Student: What chemical problem does this site pose?

Tutor: The target, a nuclear transport factor 2 family protein from a Sphingomonas bacterium, mixes nonpolar patches with arginine, lysine and glutamate side chains. A binder has to cover the greasy surfaces without cutting charged groups off from water and leaving them unpaired.

Student: The target sequence is: MSDPTYTRLSADDHSALVALCMEYCYLADNYQSARIPELFTEDATWQAPGTSMNGRAEMVTGWAERQKVGELVTRRHMVSNYRFTVDDDGTVRGILSFTLYRAPRGEHAVPVPMLVADHVDTYEKQSDGRWLFKTREVVPLMPNNWVAPRTAQGPR

The starting design, a 63-residue minibinder, is: INFANLIKLLRKAAKEEGITDEDEILLLIDEFEDVKLPFLGSNDPSDIRAAFVEFVREYKARK

A model of the two together, with the target as the first chain:
């Protein structure tokens, strides 16, 4: 009987994948979204319902656009329940749940979650030992139907 | 739809709805992408645009 897939990473590789996933969130949440393509392979894909970025060139354009709005908000991806596995064919996968909070920058808003979703990933270890995202998919789970359509989040 | 093209589509739609402030447009698009788009149930750009126009109109009604 082969080892369970969640046990197959060395401690060093597990730690490196956590660091990669946290760096993505750090860049997104700290006004540096334009650097996110650095975390992806040349031919990587990023996908969410309704939209995608295929290949690093599309990511450079798309994340640069995202950075403009990022400068207008306080945003935090609160990530938990991360699980990394290695398939029998060697594919390295991750699933991480996140809750997204945001408010207009400089406002003391009540923290209301915008959504709950999963990041569902595959990764590739580079020849220099660094890990990069090969694929990242946003899988939405829980909507916030309370949020009124406006630029600032307020309590009811 | 490619993300950069999505942003172009939504920016144009916001302007056609009378929102002229660029920061306001960006904030509306960002909020729509978090609370509406992921749960729309369609990847068709015309459906996405229509949902965003309704989102902008709801915003204007509360402003």
């Amino acid at each position: 009987m082969s080892d369970p897939t969640y046990t197959r990473l060395s401690a060093d590789d597990h730690s490196a994948l956590v660091a990669l996933c946290m760096e993505y969130c750090y860049l997104a949440d700290n006004y540096q979204s334009a650097r996110i393509p650095e975390l992806f392979t040349e031919d990587a894909t990023w996908q969410a319902p309704g939209t995608s970025m295929n290949g690093r060139a599309e990511m450079v354009t798309g994340w640069a656009e995202r950075q403009k709005v990022g400068e207008l908000v306080t945003r935090r991806h609160m990530v938990s329940n991360y699980r990394f596995t290695v398939d029998d064919d060697g594919t390295v996968r991750g699933i991480l749940s996140f809750t997204l909070y945001r408010a207009p920058r400089g406002e003391h808003a009540v923290p209301v979650p915008m959504l709950v979703a999963d990041h569902v990933d595959t990764y590739e270890k580079q020849s220099d030992g660094r890990w990069l995202f090969k694929t990242r998919e946003v899988v939405p789970l829980m909507p916030n139907n309370w949020v009124a359509p406006r630029t600032a989040q307020g309590p009811r | 739809i490619n993300f950069a093209n999505l942003i172009k589509l939504l920016r144009k739609a916001a302007k056609e709805e009378g929102i002229t402030d660029e920061d306001e447009i960006l904030l509306l698009i960002d909020e729509f992408e978090d609370v509406k788009l992921p749960f729309l149930g369609s990847n068709d750009p015309s459906d996405i645009r229509a949902a965003f126009v309704e989102f902008v109109r709801e915003y204007k009604a509360r402003k």

How do they meet?

Tutor: All structures and outcomes here are computed, not measured. The binder's first helix lies against target T51, M53 and G62, its second runs past target V69, L72 and R102, and the following loop reaches target P140.

Student: Tell me whether the edit L26K affects how the binder binds the target.

Tutor: It seems to: predicted binding improves. In the binder's second helix, L26 rests on target V69 and L72. Lysine lies against target K68 and V69 and forms a salt bridge with E71, so its hydrocarbon stem and charged tip both find partners. Contacts also shift around the binder's N-terminus, so the bridge may not be the cause. This candidate becomes the best design so far.

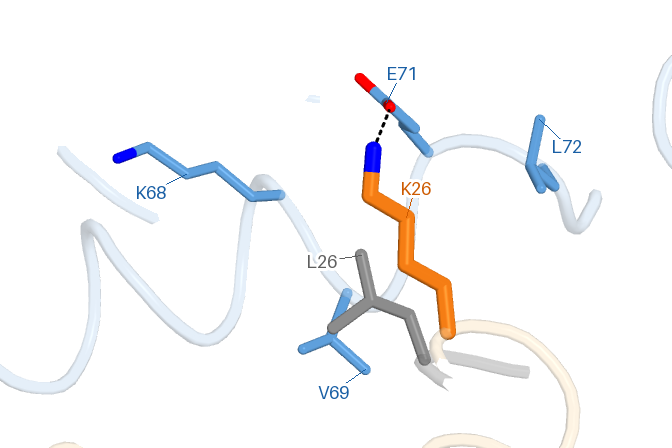
L26K, with the old side chain in gray, the new one in orange, and target K68, V69, E71 and L72 in blue. The close-ups each come from a single predicted structure, whose polar contacts are dashed; the text goes by what most predictions agree on, which may be fewer bonds.

Student: What is your best estimate of whether D30Q strengthens, weakens or preserves binding?

Tutor: Weakens, by this estimate. Binder D30, also in the second helix, forms salt bridges with target R66, R75 and R102. Neutral glutamine loses them and touches target V69 and G70, probably leaving the arginine cluster less well compensated.

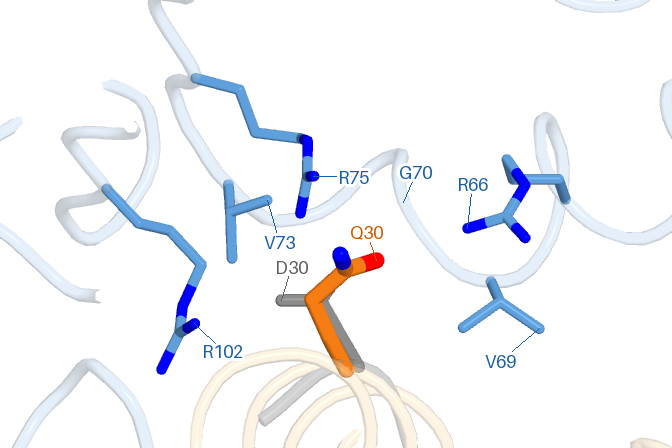
D30Q among target R66, V69, G70, R75 and R102.

Student: Could K26E+E33W+L37I boost affinity for the target?

Tutor: No, predicted binding falls sharply. Binder position 26 loses its salt bridge to target E71 and now carries the same charge. Binder W33 exchanges a bridge with target R66 for contact with W46, A48 and T51, while loop position 37 stays marginal. Lost charge pairing or added bulk could be responsible, but the edits cannot be separated.

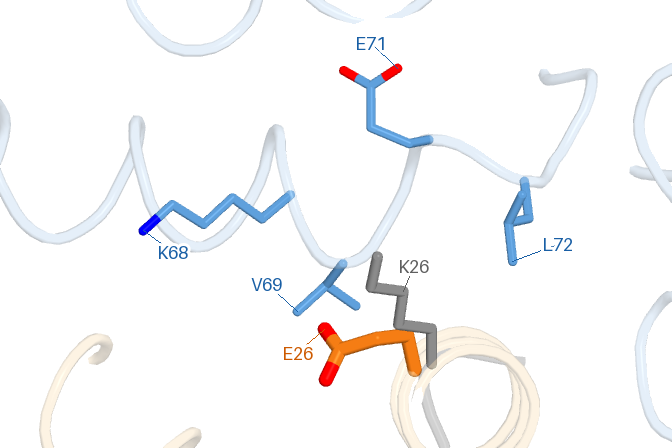
K26E beside target K68, V69, E71 and L72.

Student: Tell me whether L6I affects binding.

Tutor: It seems to: modelled binding weakens. In the first helix, binder L6 only grazes target T51, whereas isoleucine sits against it. However, binder I1 loses its backbone hydrogen bond to that threonine, and binder I48 leaves target G50. Branching close to the backbone may disturb the neighbouring fit.

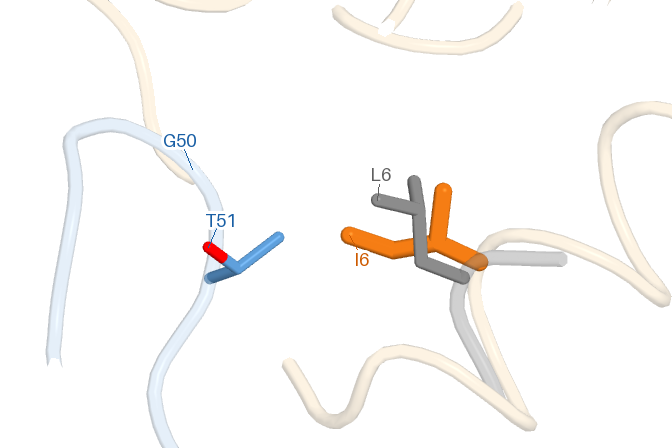
L6I next to target G50 and T51.

Student: Would you estimate that N2Y strengthens, weakens or preserves binding?

Tutor: Weakens greatly, by this estimate. Binder N2, just ahead of the first helix, lightly brushes target T51, S52, M53 and E58. The tyrosine candidate cannot be placed reliably on the target, so there are no new contacts to explain the drop.

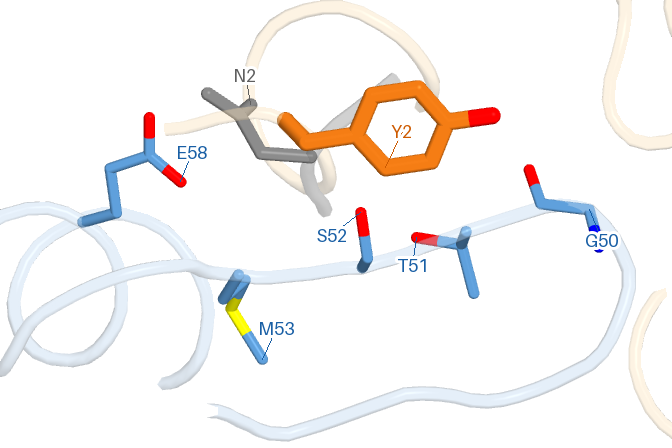
N2Y laid onto the earlier design's pose, near target T51, S52, M53 and E58.

Student: Could F3L+A4N+N43D tighten binding?

Tutor: No, it is predicted to reduce binding. At the start of the first helix, leucine keeps binder F3's contacts with target M53, G62 and R66 but loses W46 and W63. Binder N4 meets target T61, and loop residue D43 retains the hydrogen bond to target G50. Binder K26 also loses its salt bridge. No single edit can take the blame.

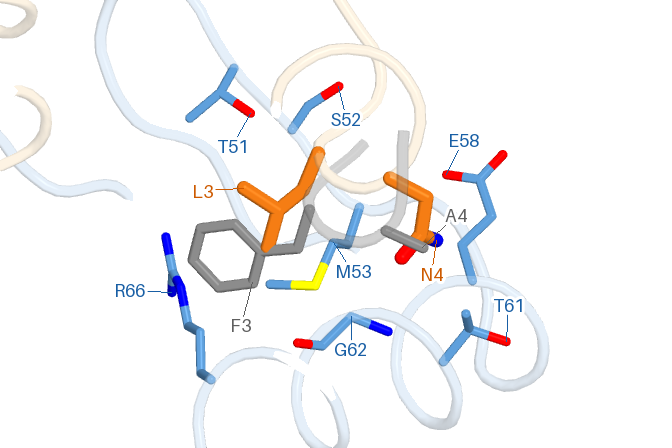
F3L+A4N with target M53, T61, G62 and R66.

Student: Does L27M+F39Y+E58W affect how the binder binds?

Tutor: It seems to: predicted binding weakens severely. Beforehand, binder L27 touches target L72, binder F39 nestles among target L115, P140, M142 and P143, and binder E58 hardly reaches the target. Afterwards no dependable arrangement emerges. Tyrosine's hydroxyl might suit that nonpolar patch poorly, but either other edit could be responsible.

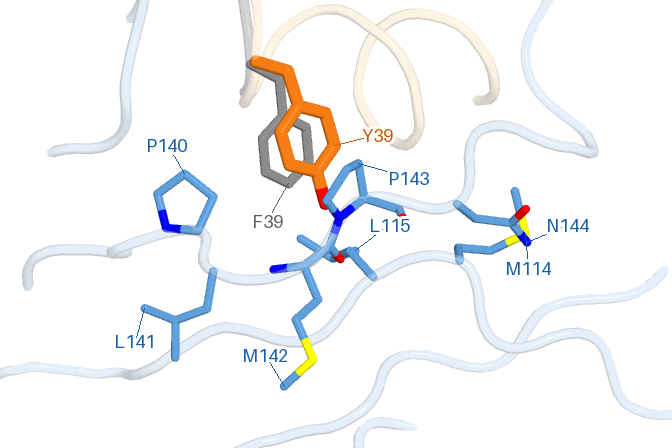
F39Y laid onto the earlier design's pose, among target L115, P140, M142 and P143.

Student: What is your best estimate for E31F?

Tutor: It preserves binding, by this estimate. In the second helix, binder E31 skims target R102 and V147, while phenylalanine covers both, plus M114, A148 and P149. The broader contact brings no evident benefit, and the best design so far still carries only L26K.

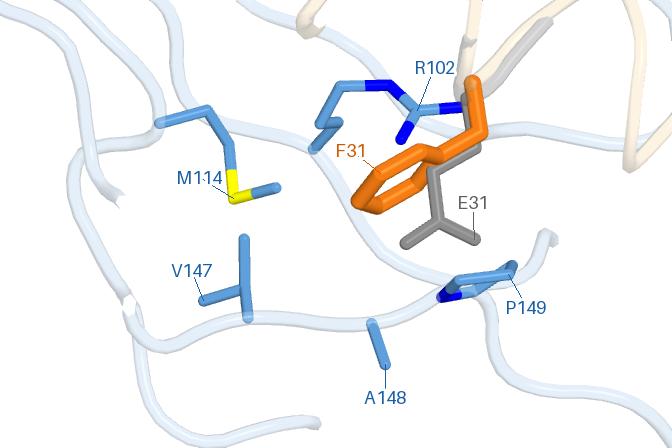
E31F against target R102, M114, V147, A148 and P149.

Student: Could F3M boost affinity?

Tutor: Yes, it is predicted to boost binding. Like phenylalanine, methionine reaches target W46, M53, G62, W63 and R66, although it loses T51. The contacts alone do not explain the gain; perhaps a flexible nonpolar chain fits more comfortably than a rigid ring. F3M is carried forward with L26K.

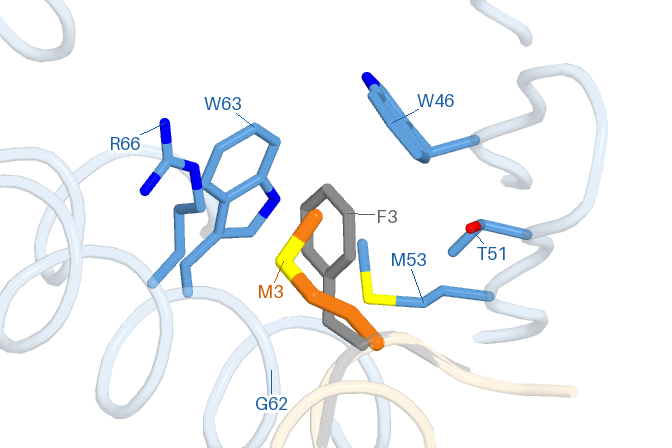
F3M among target W46, M53, G62, W63 and R66.

Student: Tell me whether D30L affects binding.

Tutor: It seems to: computed binding weakens. Leucine lies against target V69, G70 and V73, with a backbone hydrogen bond to R102, but the aspartate's salt bridges vanish. Polar and nonpolar replacements both fall short, suggesting that the negative charge matters.

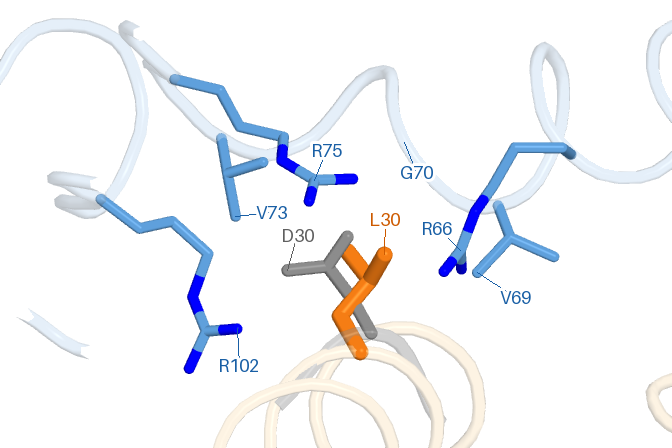
D30L with target R66, V69, V73, R75 and R102.

Student: Would D23I strengthen, weaken or preserve binding?

Tutor: Weaken it greatly, by this estimate. Binder D23, early in the second helix, touches target L72. Isoleucine might seem a natural partner for leucine, yet this candidate has no trustworthy placement, and the original contact does not explain why.

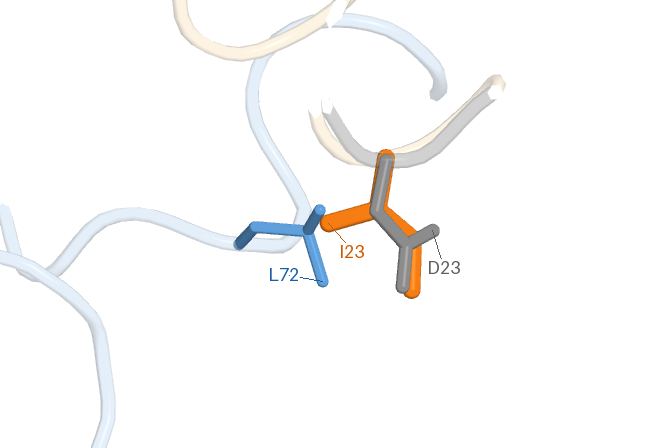
D23I laid onto the earlier design's pose, beside target L72.

Student: Could K15E+E33I+V53I boost binding?

Tutor: Yes, the prediction is that it does. In the second helix, binder I33 rests against target R66 in place of glutamate's salt bridge. Binder positions 15 and 53 make no lasting target contact before or after, while binder I1 and M3 gain backbone hydrogen bonds to target T51. Isoleucine may suit the arginine's hydrocarbon stem, but the credit belongs to the group, and all three edits join the best design so far.

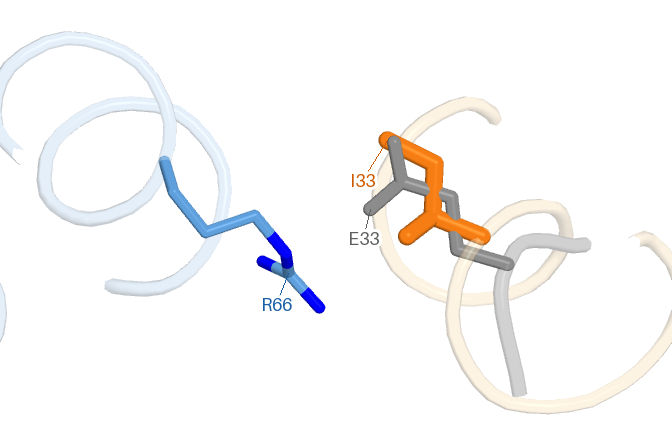
E33I beside target R66.

Student: Tell me whether going back with K26L affects binding.

Tutor: It doesn't appear to in the prediction. Leucine gives up the salt bridge and the contact with target K68, but still touches target V69, E71 and L72. The bridge therefore looks dispensable in this background, despite lysine's earlier advantage. Binder K26 stays.

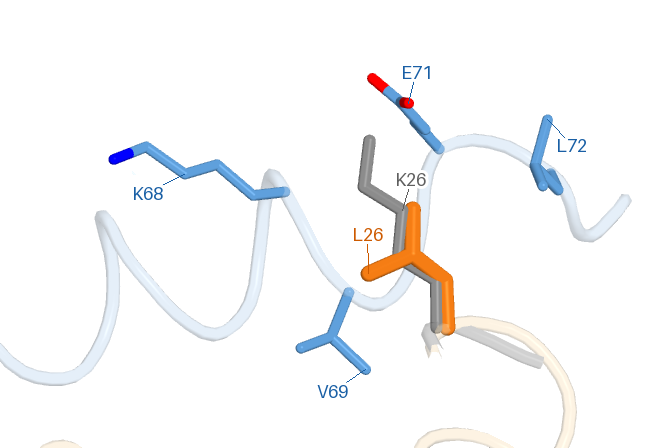
K26L with target K68, V69, E71 and L72.

Student: Could you give me your best estimate for D23K?

Tutor: Binding is preserved, by this estimate. Lysine touches target L72 just as aspartate does. Since either charge serves and isoleucine does not, the position may simply prefer a polar side chain. The edit is not kept.

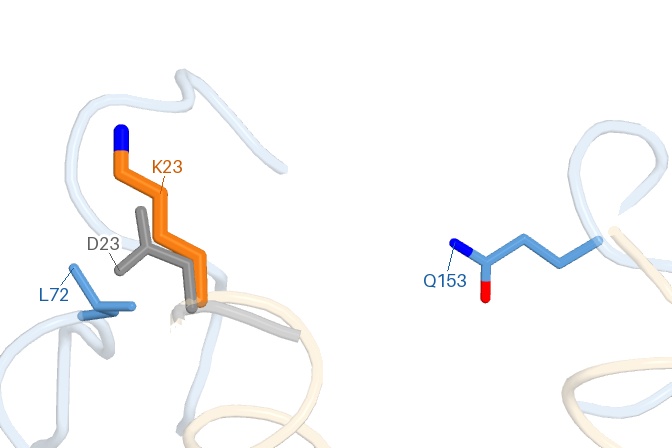
D23K near target L72 and Q153.

Student: Could M3L raise affinity?

Tutor: No, predicted binding stays level. Leucine loses target W46 but keeps M53, G62, R66 and the backbone hydrogen bond to T51. This hints that leucine need not have caused the F3L+A4N+N43D setback, though the background differs. Binder M3 remains.

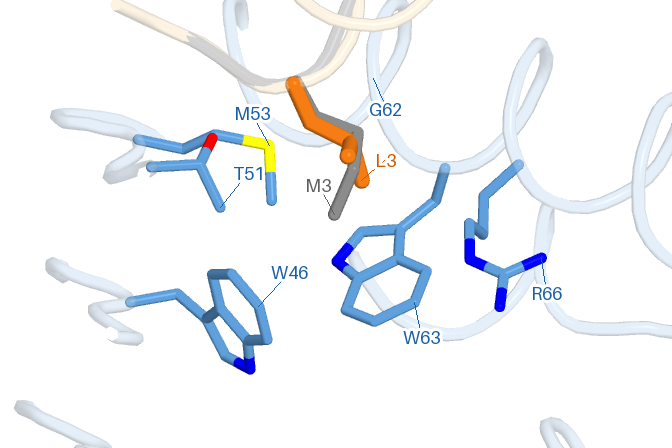
M3L among target W46, T51, M53, G62 and R66.

Student: Tell me whether I7M+F39V+N43P affects binding.

Tutor: It seems to: predicted binding weakens. In the first helix, binder M7 keeps isoleucine's contacts with target E65, R66 and V69. In the loop, the smaller V39 holds target P143 but loses L115, P140 and M142, and proline cannot donate binder N43's hydrogen bond to target G50. The loop losses are plausible causes, though neither is isolated.

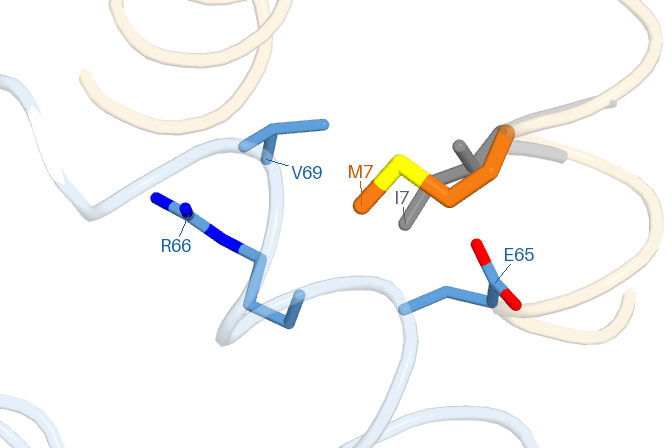
I7M against target E65, R66 and V69.

Student: Does R62Q strengthen, weaken or preserve binding?

Tutor: Preserves it, by this estimate. In the third helix, binder R62 only just reaches target R150, while glutamine settles against it. Removing a like charge might be expected to help, but such a loose encounter probably costs little. The edit is left out.

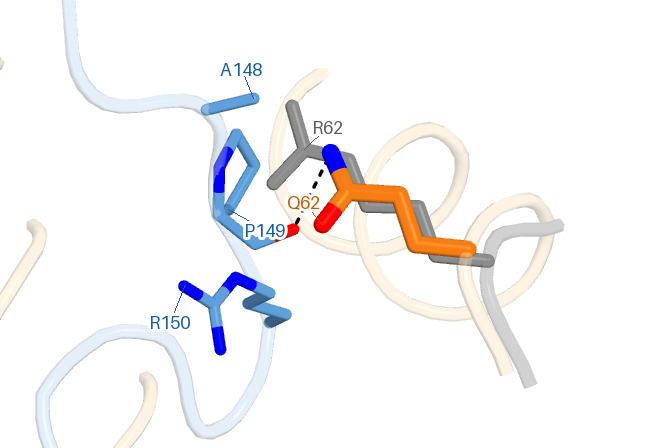
R62Q near target A148, P149 and R150.

Student: Which design is best overall?

Tutor: The one carrying F3M+K15E+L26K+E33I+V53I. It is predicted to bind far better than the starting design, and its interface is modelled with confidence.

Its sequence is: INMANLIKLLRKAAEEEGITDEDEIKLLIDEFIDVKLPFLGSNDPSDIRAAFIEFVREYKARK

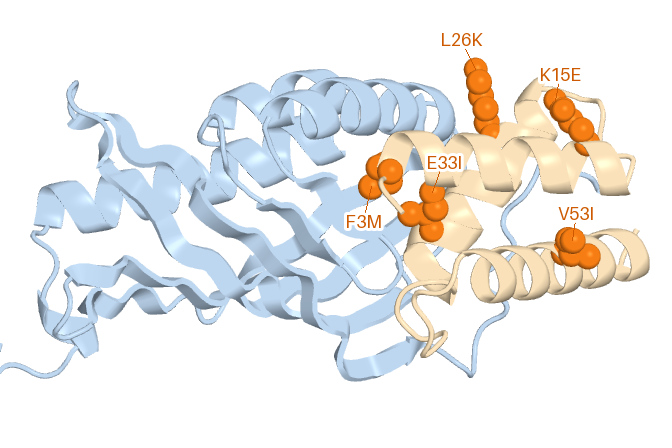
The whole final complex, with the target in pale blue, the binder in pale orange and side chains that differ from the start as orange spheres.

Student: What does this target want from a binder?

Tutor: The predictions favor negative charge facing target R66, R75 and R102, supplied by binder D30 and D34. The case is clearest for D30, where both neutral replacements do worse; D34 is supported by its contacts alone.

Around that centre they favor nonpolar contact: methionine or leucine at binder position 3 against target M53 and G62, and phenylalanine at 39 against target L115, P140, M142 and P143. Isoleucine at binder 33 and a hydrogen bond donor at 43 also look suitable, although the evidence for 33, 39 and 43 comes from combined edits. Binder position 26 accepts lysine or leucine over target V69 and L72 in the final background.

In the binder, the predictions argue against neutralizing D30, against tyrosine at 2 and against isoleucine at 6 or 23. More tentatively, they discourage glutamate at 26, tryptophan at 33 and replacing F39. Extra contact alone, as at binder 31 or 62, brings no predicted gain.